Target sequence, a DUF4468 domain-containing protein from Gammaproteobacteria: MKNIMFSLLLIVSIQGCTSADSVNYPISQSDIQPQTYTFLDLKGDKGELWKKARNHIATVYGDSKEVMRVEDESEGSLIGKGLVQWKMIDSAISPYCYSSYDIRFLAKDGRARLQLELLPGVPAGSECVAWTLPSKYGYDQVLTKFGLMAKKFETSLRGEDSIGSMNDF

Starting binder sequence, a nanobody of 117 residues: QVQLAESGGGLVQPGGSLRLSCSASGGSFDFFLMGWYRQAPGKQRELVASIFVGRRITTNYADSVKGRFTISRDNVEKRVYLEMNNLKPEDTAVYYCNAHDRAGEYWGQGTQVTVSS

Predicted complex (target, then binder):
Amino acid sequence: MKNIMFSLLLIVSIQGCTSADSVNYPISQSDIQPQTYTFLDLKGDKGELWKKARNHIATVYGDSKEVMRVEDESEGSLIGKGLVQWKMIDSAISPYCYSSYDIRFLAKDGRARLQLELLPGVPAGSECVAWTLPSKYGYDQVLTKFGLMAKKFETSLRGEDSIGSMNDF
Amino acid sequence: QVQLAESGGGLVQPGGSLRLSCSASGGSFDFFLMGWYRQAPGKQRELVASIFVGRRITTNYADSVKGRFTISRDNVEKRVYLEMNNLKPEDTAVYYCNAHDRAGEYWGQGTQVTVSS
């Protein structure tokens, strides 16, 4: 009874709920910057690197036909789309938010370039219909995931992926 | 500037019912995620129920309250409700309203629910 200085505890709690800079605001179109990753000193010619990239994308995304629009081995290029999930809040109850992105890949003898670029819009599987562009919090997650994707992509280009190792028989 | 205020708490016998209400003031009622959390003495605050406004309205419940509690919202009155039925002593806690909009996250002050004979 006596130490139910409930108002004192509530005042402290209220101060902890202040948010002067909201990460819930969507980014603007001009905040979208294509993320470009250049890989040098690779083993293999254009065709070999192209196959490694194609197989990497197929294993990461499951159905490679839904991801890729252009598969041009002679030019060493792959062009496609992906989906990336981001959380609206840092909690297990966060809705499932998704954004589409463009994938652009070009191989040359001993080198390659990957470009990942977020697209505006709400994919059919996303619950977050009011965010045609992700929130600031969501976009930071997307950029972190793009970096991780590029790192895994480089590992595949420099070594054997699961499908590539099967071809060495 | 958004303020959330809970009401409807109190003392109730086991098996009884209560309806909690959370009113929102100081802004528009454009929350995309609202919920009820509770904290019993000596325990961490835990989710009770949530409601998300997206492509569809979706709700989530803690396992301990499924089938007994129902969350709902009223956009006209700017309120979120928690219908609590078949209350048990382990439901005794301070219940907090929570909401998220594009500008931030907000908490109410809490309302005490006590389930005791």

Residues are numbered sequentially along each chain, without an antibody numbering scheme. Nothing here has been tested in an assay: the structures and all effects on binding are computed.

The site spans three loop regions of the target, around N24 to P26, M88 to P95 and V122 to W131. At the start, the binder's CDR1 residues F32 and L33 lie against target N24, M88, I89, I93 and W131. Its CDR2 reaches target P95 and the stretch from P123 to V129, while CDR3 meets target S22, N24, P26, I89, A130 and W131. Each mutant is compared with the current lead, initially this starting design.

## Mutant 1: A103V

What does a branched side chain do at CDR3 position 103?

Prediction: A103V is expected to reduce affinity. Valine keeps alanine's backbone hydrogen bond to target S22 and adds packing on target S19, but binder R102 loses its own bond to S22. The extra bulk may disturb this loop. The lead is unchanged.

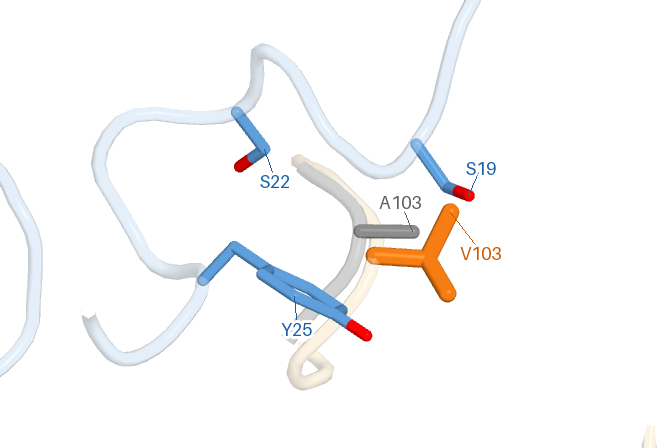
A103V near target S19, S22 and Y25, with the old side chain gray, the new one orange and target residues blue. Throughout, dashed lines are the polar contacts of just the one model drawn; the text goes by what most predictions agree on, which may be fewer bonds.

## Mutant 2: F52L

Can leucine stand in for the CDR2 phenylalanine?

Prediction: F52L is deleterious in the model and is dropped. Phenylalanine lies against target P95 and E127; leucine keeps P95 but trades E127 for M88. Binder D101 and R102 also lose backbone hydrogen bonds to the target. A flat ring probably fills this space better.

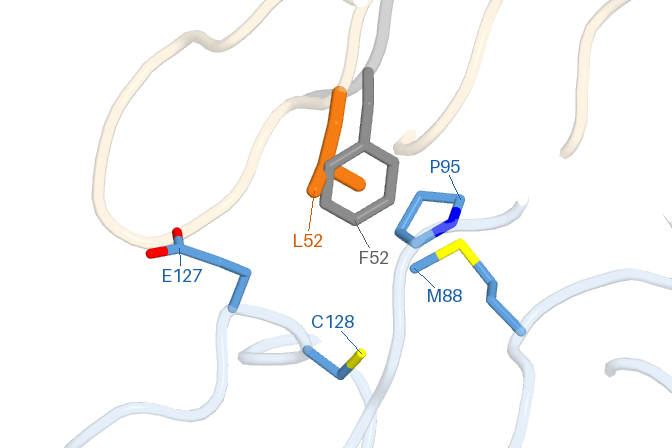
F52L among target M88, P95, E127 and C128.

## Mutant 3: R102L

What happens when the CDR3 arginine becomes leucine?

Prediction: R102L is expected to enhance affinity, and it becomes the current lead. The swap gives up contact with target P26 and a hydrogen bond to the A130 backbone, but leucine packs against target Y25 and W131. Binder G104 gains a backbone bond to target N24. These aromatic surroundings seem to suit a nonpolar side chain better than a charged one.

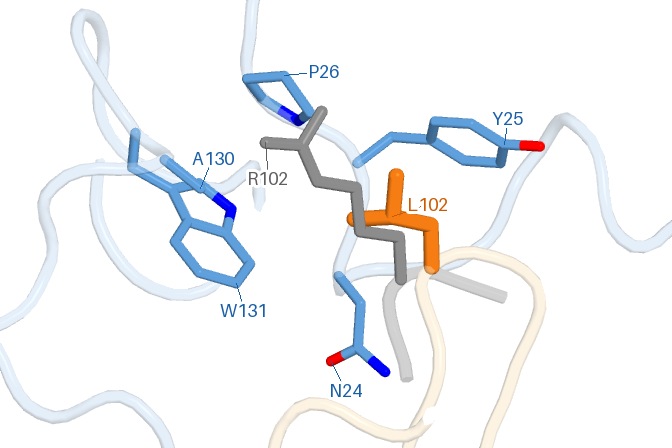
R102L with target Y25, P26, A130 and W131.

## Mutant 4: L33F and E105Q

How does a CDR1 ring combine with one less charge in CDR3?

Prediction: L33F with E105Q strongly destabilizes the modelled complex. In the lead, binder L33 touches target I89 and E105 has no stable partner. The mutant cannot be placed reliably, so neither swap can be singled out, and neither is kept.

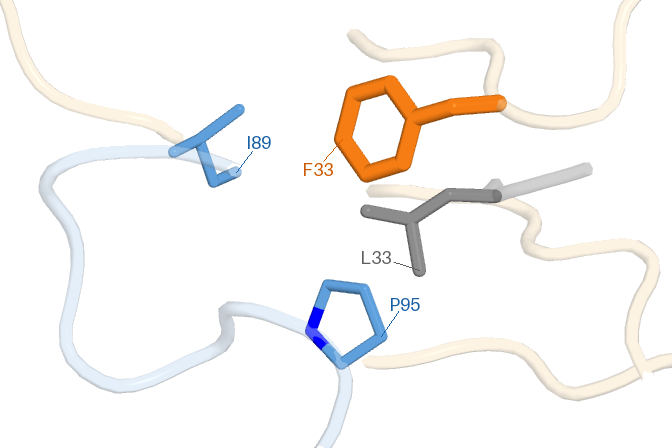
L33F beside target I89 and P95.

## Mutant 5: E105Q

What does E105Q do alone?

Prediction: It is expected to reduce affinity sharply, again leaving no dependable binding pose. This swap could therefore account for the previous result by itself. Since binder E105 has no steady hold on the target, the contacts do not explain why. The R102L lead stands.

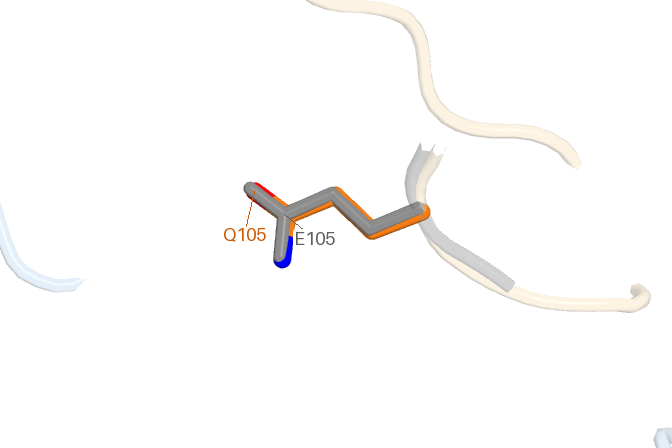
E105Q laid onto the earlier design's pose, with no target residue close enough to draw.

## Mutant 6: H100Y and L102P

How do a tyrosine and a proline fare together in CDR3?

Prediction: H100Y with L102P is advantageous in the model, and both are carried forward. Histidine touches only target I89, whereas tyrosine spans N24, M88, I89 and W131 and hydrogen-bonds to the N24 backbone. Proline gives up target S22 and Y25 and nestles against P26, A130 and W131. The larger ring may fill a hollow while proline stiffens the loop, but their contributions cannot be separated.

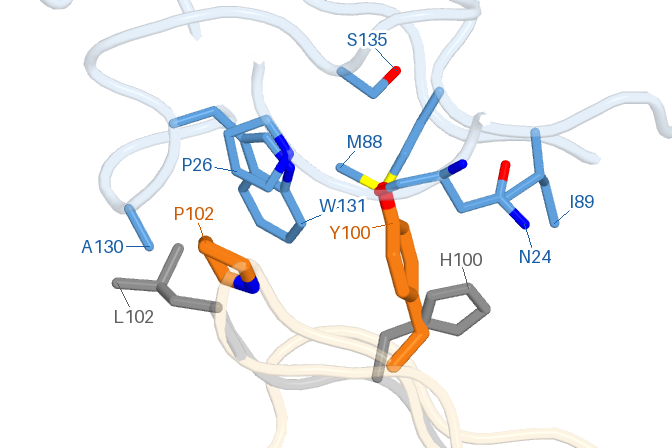
H100Y and L102P with target N24, P26, M88, I89, A130 and W131, the old binder laid onto the new pose.

## Mutant 7: A103Y

What does a large aromatic side chain do at position 103?

Prediction: A103Y is severely damaging to the computed complex and is discarded. Alanine only grazes target Y25; tyrosine packs against it and makes a backbone hydrogen bond to target S22. However, the pose shifts, and binder F32, L33 and L47 lose target A130, P95 and S91, respectively. The new contacts apparently fail to repay that displacement.

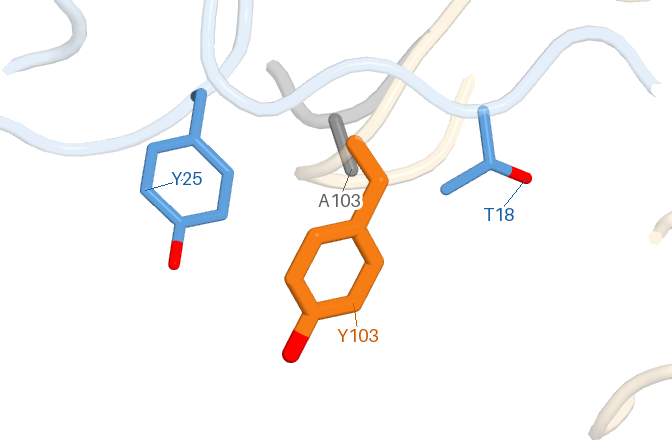
A103Y near target T18 and Y25, the old binder laid onto the new pose.

## Mutant 8: L33F, Y100F, G104S and E105Q

What comes of one CDR1 swap and three in CDR3?

Prediction: Together, L33F, Y100F, G104S and E105Q are expected to stabilize the complex, and all enter the current lead. Binder F33 keeps target I89 but loses P95. F100 retains tyrosine's packing without its hydrogen bond, and S104, like glycine, only brushes target Y25. Position 105 now hydrogen-bonds to target N24 as either glutamate or glutamine, and binder F52 gains target W131.

No single swap can take the credit. L33F and E105Q fared badly together earlier, so their effect appears to depend on the surrounding sequence.

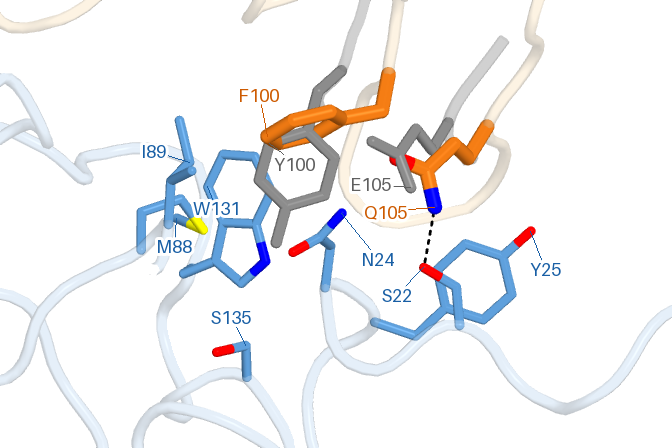
Y100F and E105Q with target N24, Y25, M88, I89 and W131.

## Mutant 9: F100L and A103L

How do leucines behave at these two CDR3 positions?

Prediction: F100L with A103L is expected to reduce affinity, so the lead stays. Where phenylalanine packs against target N24, M88, I89 and W131, L100 merely skims N24 and M88. Binder L103 keeps the backbone hydrogen bond that alanine now makes to target Y25. Losing the ring is the likelier cause, though it is not tested alone.

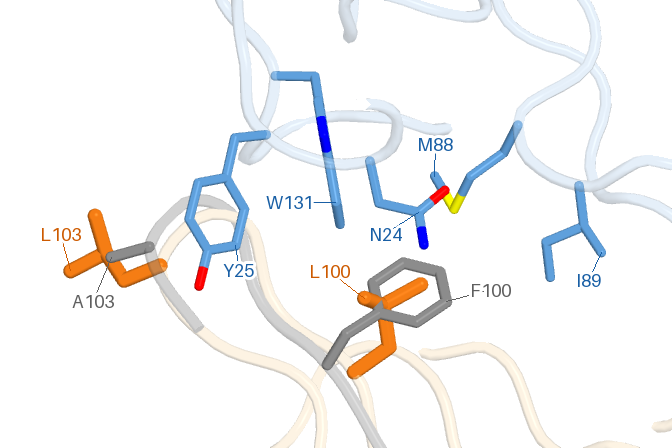
F100L and A103L with target N24, Y25, M88, I89 and W131.

## Mutant 10: S50D, P102L, S104F and Q105E

What follows from adding two acids and two bulky nonpolar groups?

Prediction: S50D, P102L, S104F and Q105E are together highly deleterious in the model, which finds no trustworthy pose. The swaps remove proline's ring from beside target W131, put a charge near target I93 and add bulk near target Y25. Binder E105 has bonded to target N24 before, but the cause remains unresolved. None is kept.

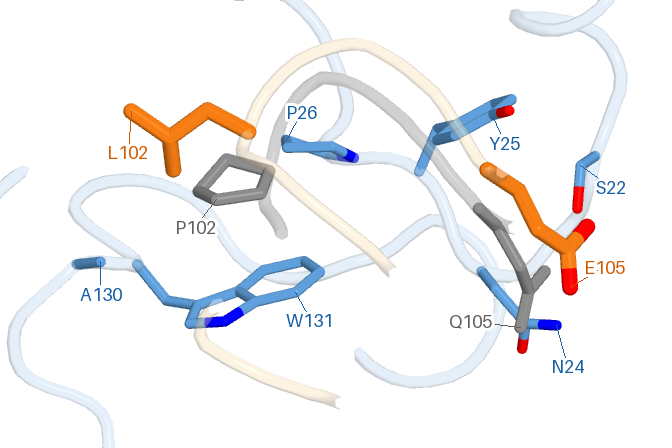
P102L and Q105E with target N24, P26, A130 and W131.

## Mutant 11: F32H

Can histidine replace the phenylalanine at CDR1 position 32?

Prediction: F32H is tolerated, with little change in computed binding. Both rings rest on target A130 and W131, suggesting that a flat shape is enough even when it is more polar. The lead retains F32.

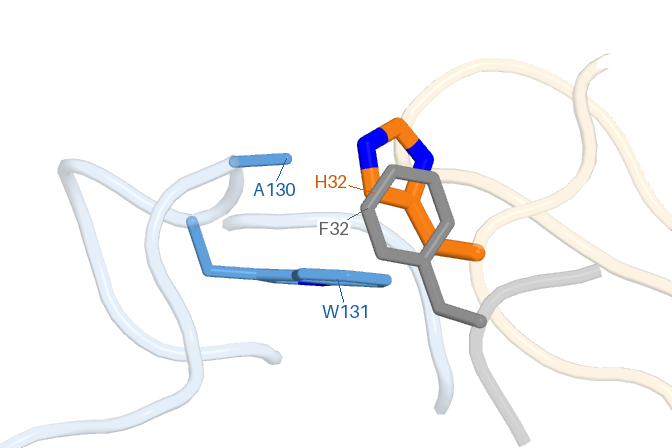
F32H beside target A130 and W131.

## Mutant 12: A103Y

What does A103Y do in the current lead?

Prediction: This time the swap is neutral in the model, and it is not adopted. Alanine's backbone hydrogen bond to target Y25 gives way to a glancing contact. The contrast with mutant 7 suggests that room at this position depends on the binder's other residues.

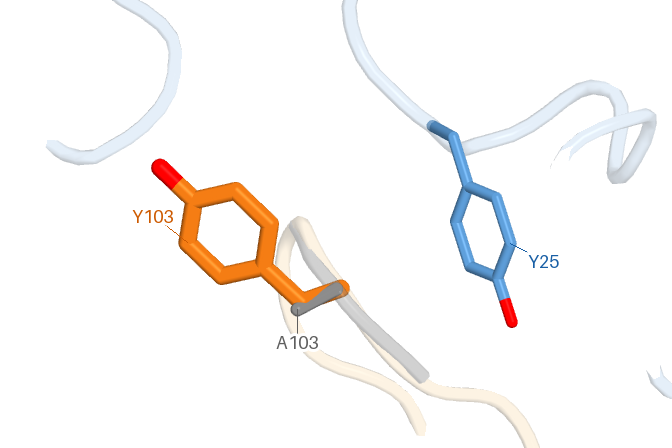
A103Y beside target Y25.

## Mutant 13: G54S, F100L, P102K and A103G

How does a CDR2 serine combine with three CDR3 swaps?

Prediction: G54S, F100L, P102K and A103G are expected to destabilize the complex greatly, and the lead holds. Binder S54 remains peripheral, and G103 keeps the backbone bond to target Y25. L100 loses the ring's close packing, while K102 lets go of target A130 and brings a charge beside W131. Those last two swaps are plausible causes, but neither is isolated.

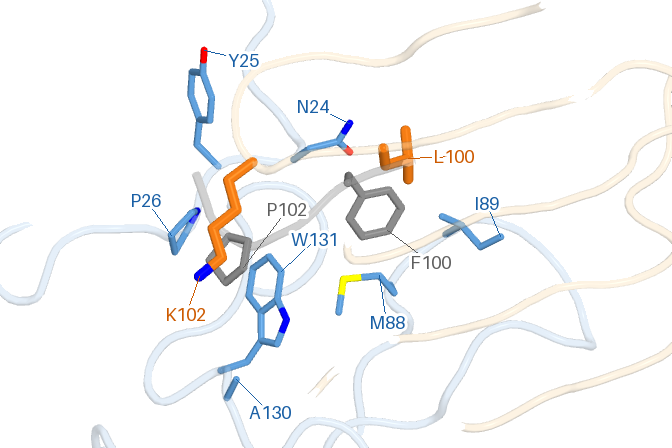
F100L and P102K with target N24, P26, M88, I89, A130 and W131.

## Mutant 14: R55W

What happens when tryptophan replaces this CDR2 arginine?

Prediction: R55W should leave affinity about the same. Both residues pack on target V129 and hydrogen-bond to the S126 backbone. Tryptophan loses the bond to target P123 but gains one from its own backbone to E127, so the positive charge seems dispensable. R55 stays in the lead.

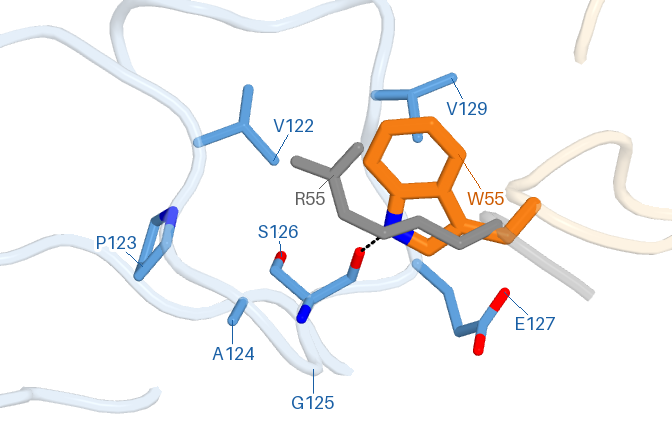
R55W with target P123, S126, E127 and V129.

## Mutant 15: F32Y and P102D

What do a CDR1 hydroxyl and a CDR3 acid do together?

Prediction: F32Y with P102D is very damaging to modelled binding and is set aside. Binder Y32 keeps target A130 but loses W131, and D102 holds none of proline's contacts with P26, A130 and W131. Binder F52 also parts from W131. A carboxylate probably suits this nonpolar patch poorly, although F32Y may contribute.

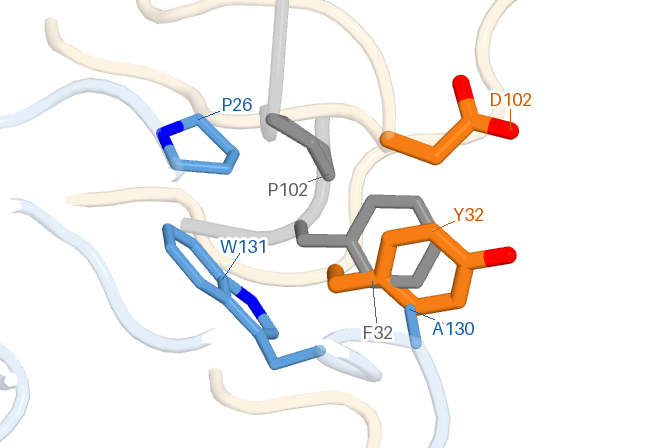
F32Y and P102D with target P26, A130 and W131.

## Mutant 16: A103V

How does valine fare at position 103 now?

Prediction: A103V is tolerated in this model, unlike in mutant 1. Valine only brushes target Y25, where alanine makes a backbone hydrogen bond, so that bond seems to matter little. The lead keeps alanine.

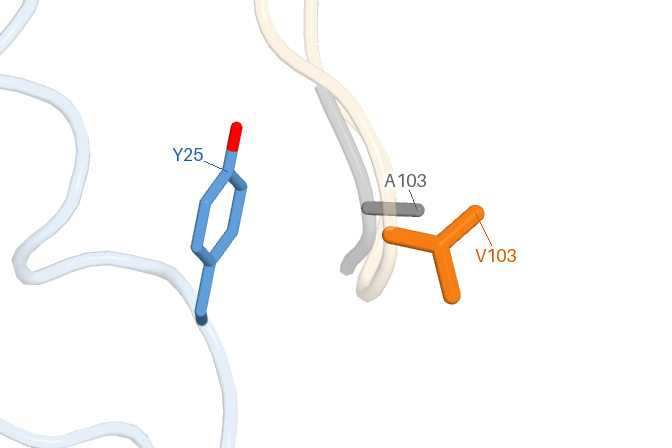
A103V beside target Y25.

## Mutant 17: F33L, S50N, G54N and D101E

What is the effect of swaps across all three CDRs?

Prediction: F33L, S50N, G54N and D101E are expected to reduce affinity drastically, and none is retained. In the lead, binder F33 packs on target I89, while the other three residues make only faint contacts. Lengthening them might crowd the interface, but with no reliable pose the cause is unknown.

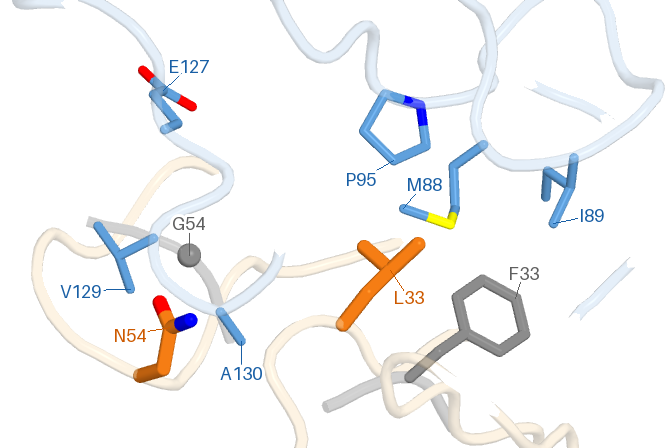
F33L and G54N with target I89, P95, E127 and V129.

## Mutant 18: P102R

What does restoring arginine at position 102 do?

Prediction: P102R is deleterious in the model, so proline remains. Arginine keeps the packing on target P26, A130 and W131 and adds hydrogen bonds to the Y25 and A130 backbones. Those bonds may not offset placing a charged, flexible chain where a rigid nonpolar ring sits.

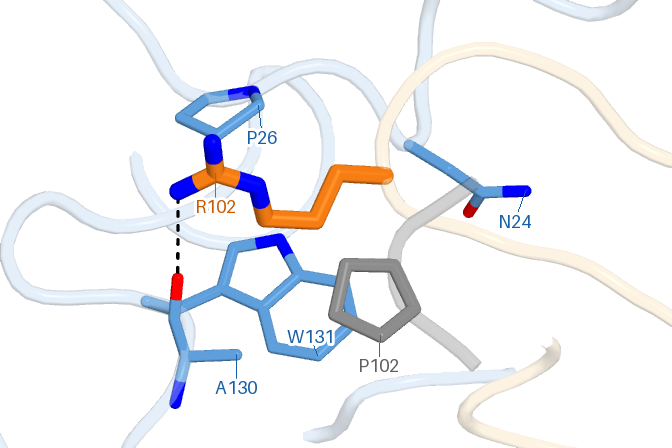
P102R with target N24, P26, A130 and W131.

## The final design

The best design overall is mutant 8, which differs from the start by L33F, H100F, R102P, G104S and E105Q. It is predicted to bind far better than the starting nanobody, and its interface is modelled with confidence.

Final sequence: QVQLAESGGGLVQPGGSLRLSCSASGGSFDFFFMGWYRQAPGKQRELVASIFVGRRITTNYADSVKGRFTISRDNVEKRVYLEMNNLKPEDTAVYYCNAFDPASQYWGQGTQVTVSS

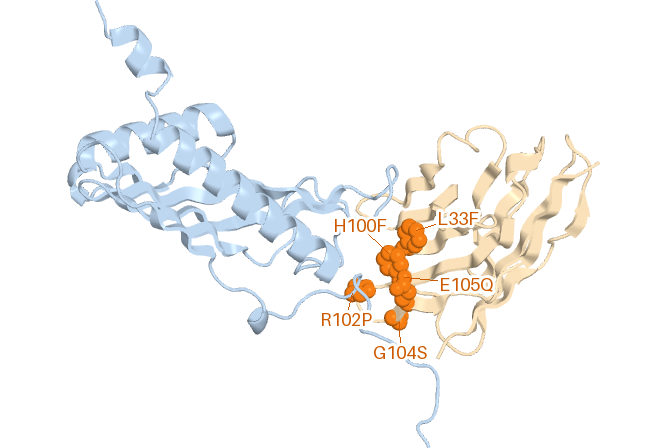
The whole final complex, with the target pale blue, the binder pale orange and side chains that differ from the start as orange spheres.

## What this target wants

The predictions favor rings gathered around target W131, which binder positions 32, 52, 100 and 102 all touch. They favor phenylalanine or tyrosine at 100, reaching target N24, M88 and I89, and a compact nonpolar residue at 102, with proline against P26 and A130. Phenylalanine is preferred to leucine at 52, while 32 accepts phenylalanine or histidine.

Around this core, binder F33 covers target I89, and framework L47 and N60 meet target I93. Position 55 can hold target S126 and V129 with arginine or tryptophan. Glutamine at 105 bonds to target N24, but it and F33 are supported only as part of a combination. Alanine is the safest choice at 103, where larger residues are neutral at best.

The predictions argue against leucine at 52 or 100 and against charge at 102. Enlarging S50 and G54 also looks risky, though those swaps appear only alongside others. Extra hydrogen bonds alone do not ensure better predicted binding, and a swap needs judging afresh whenever its neighbors change.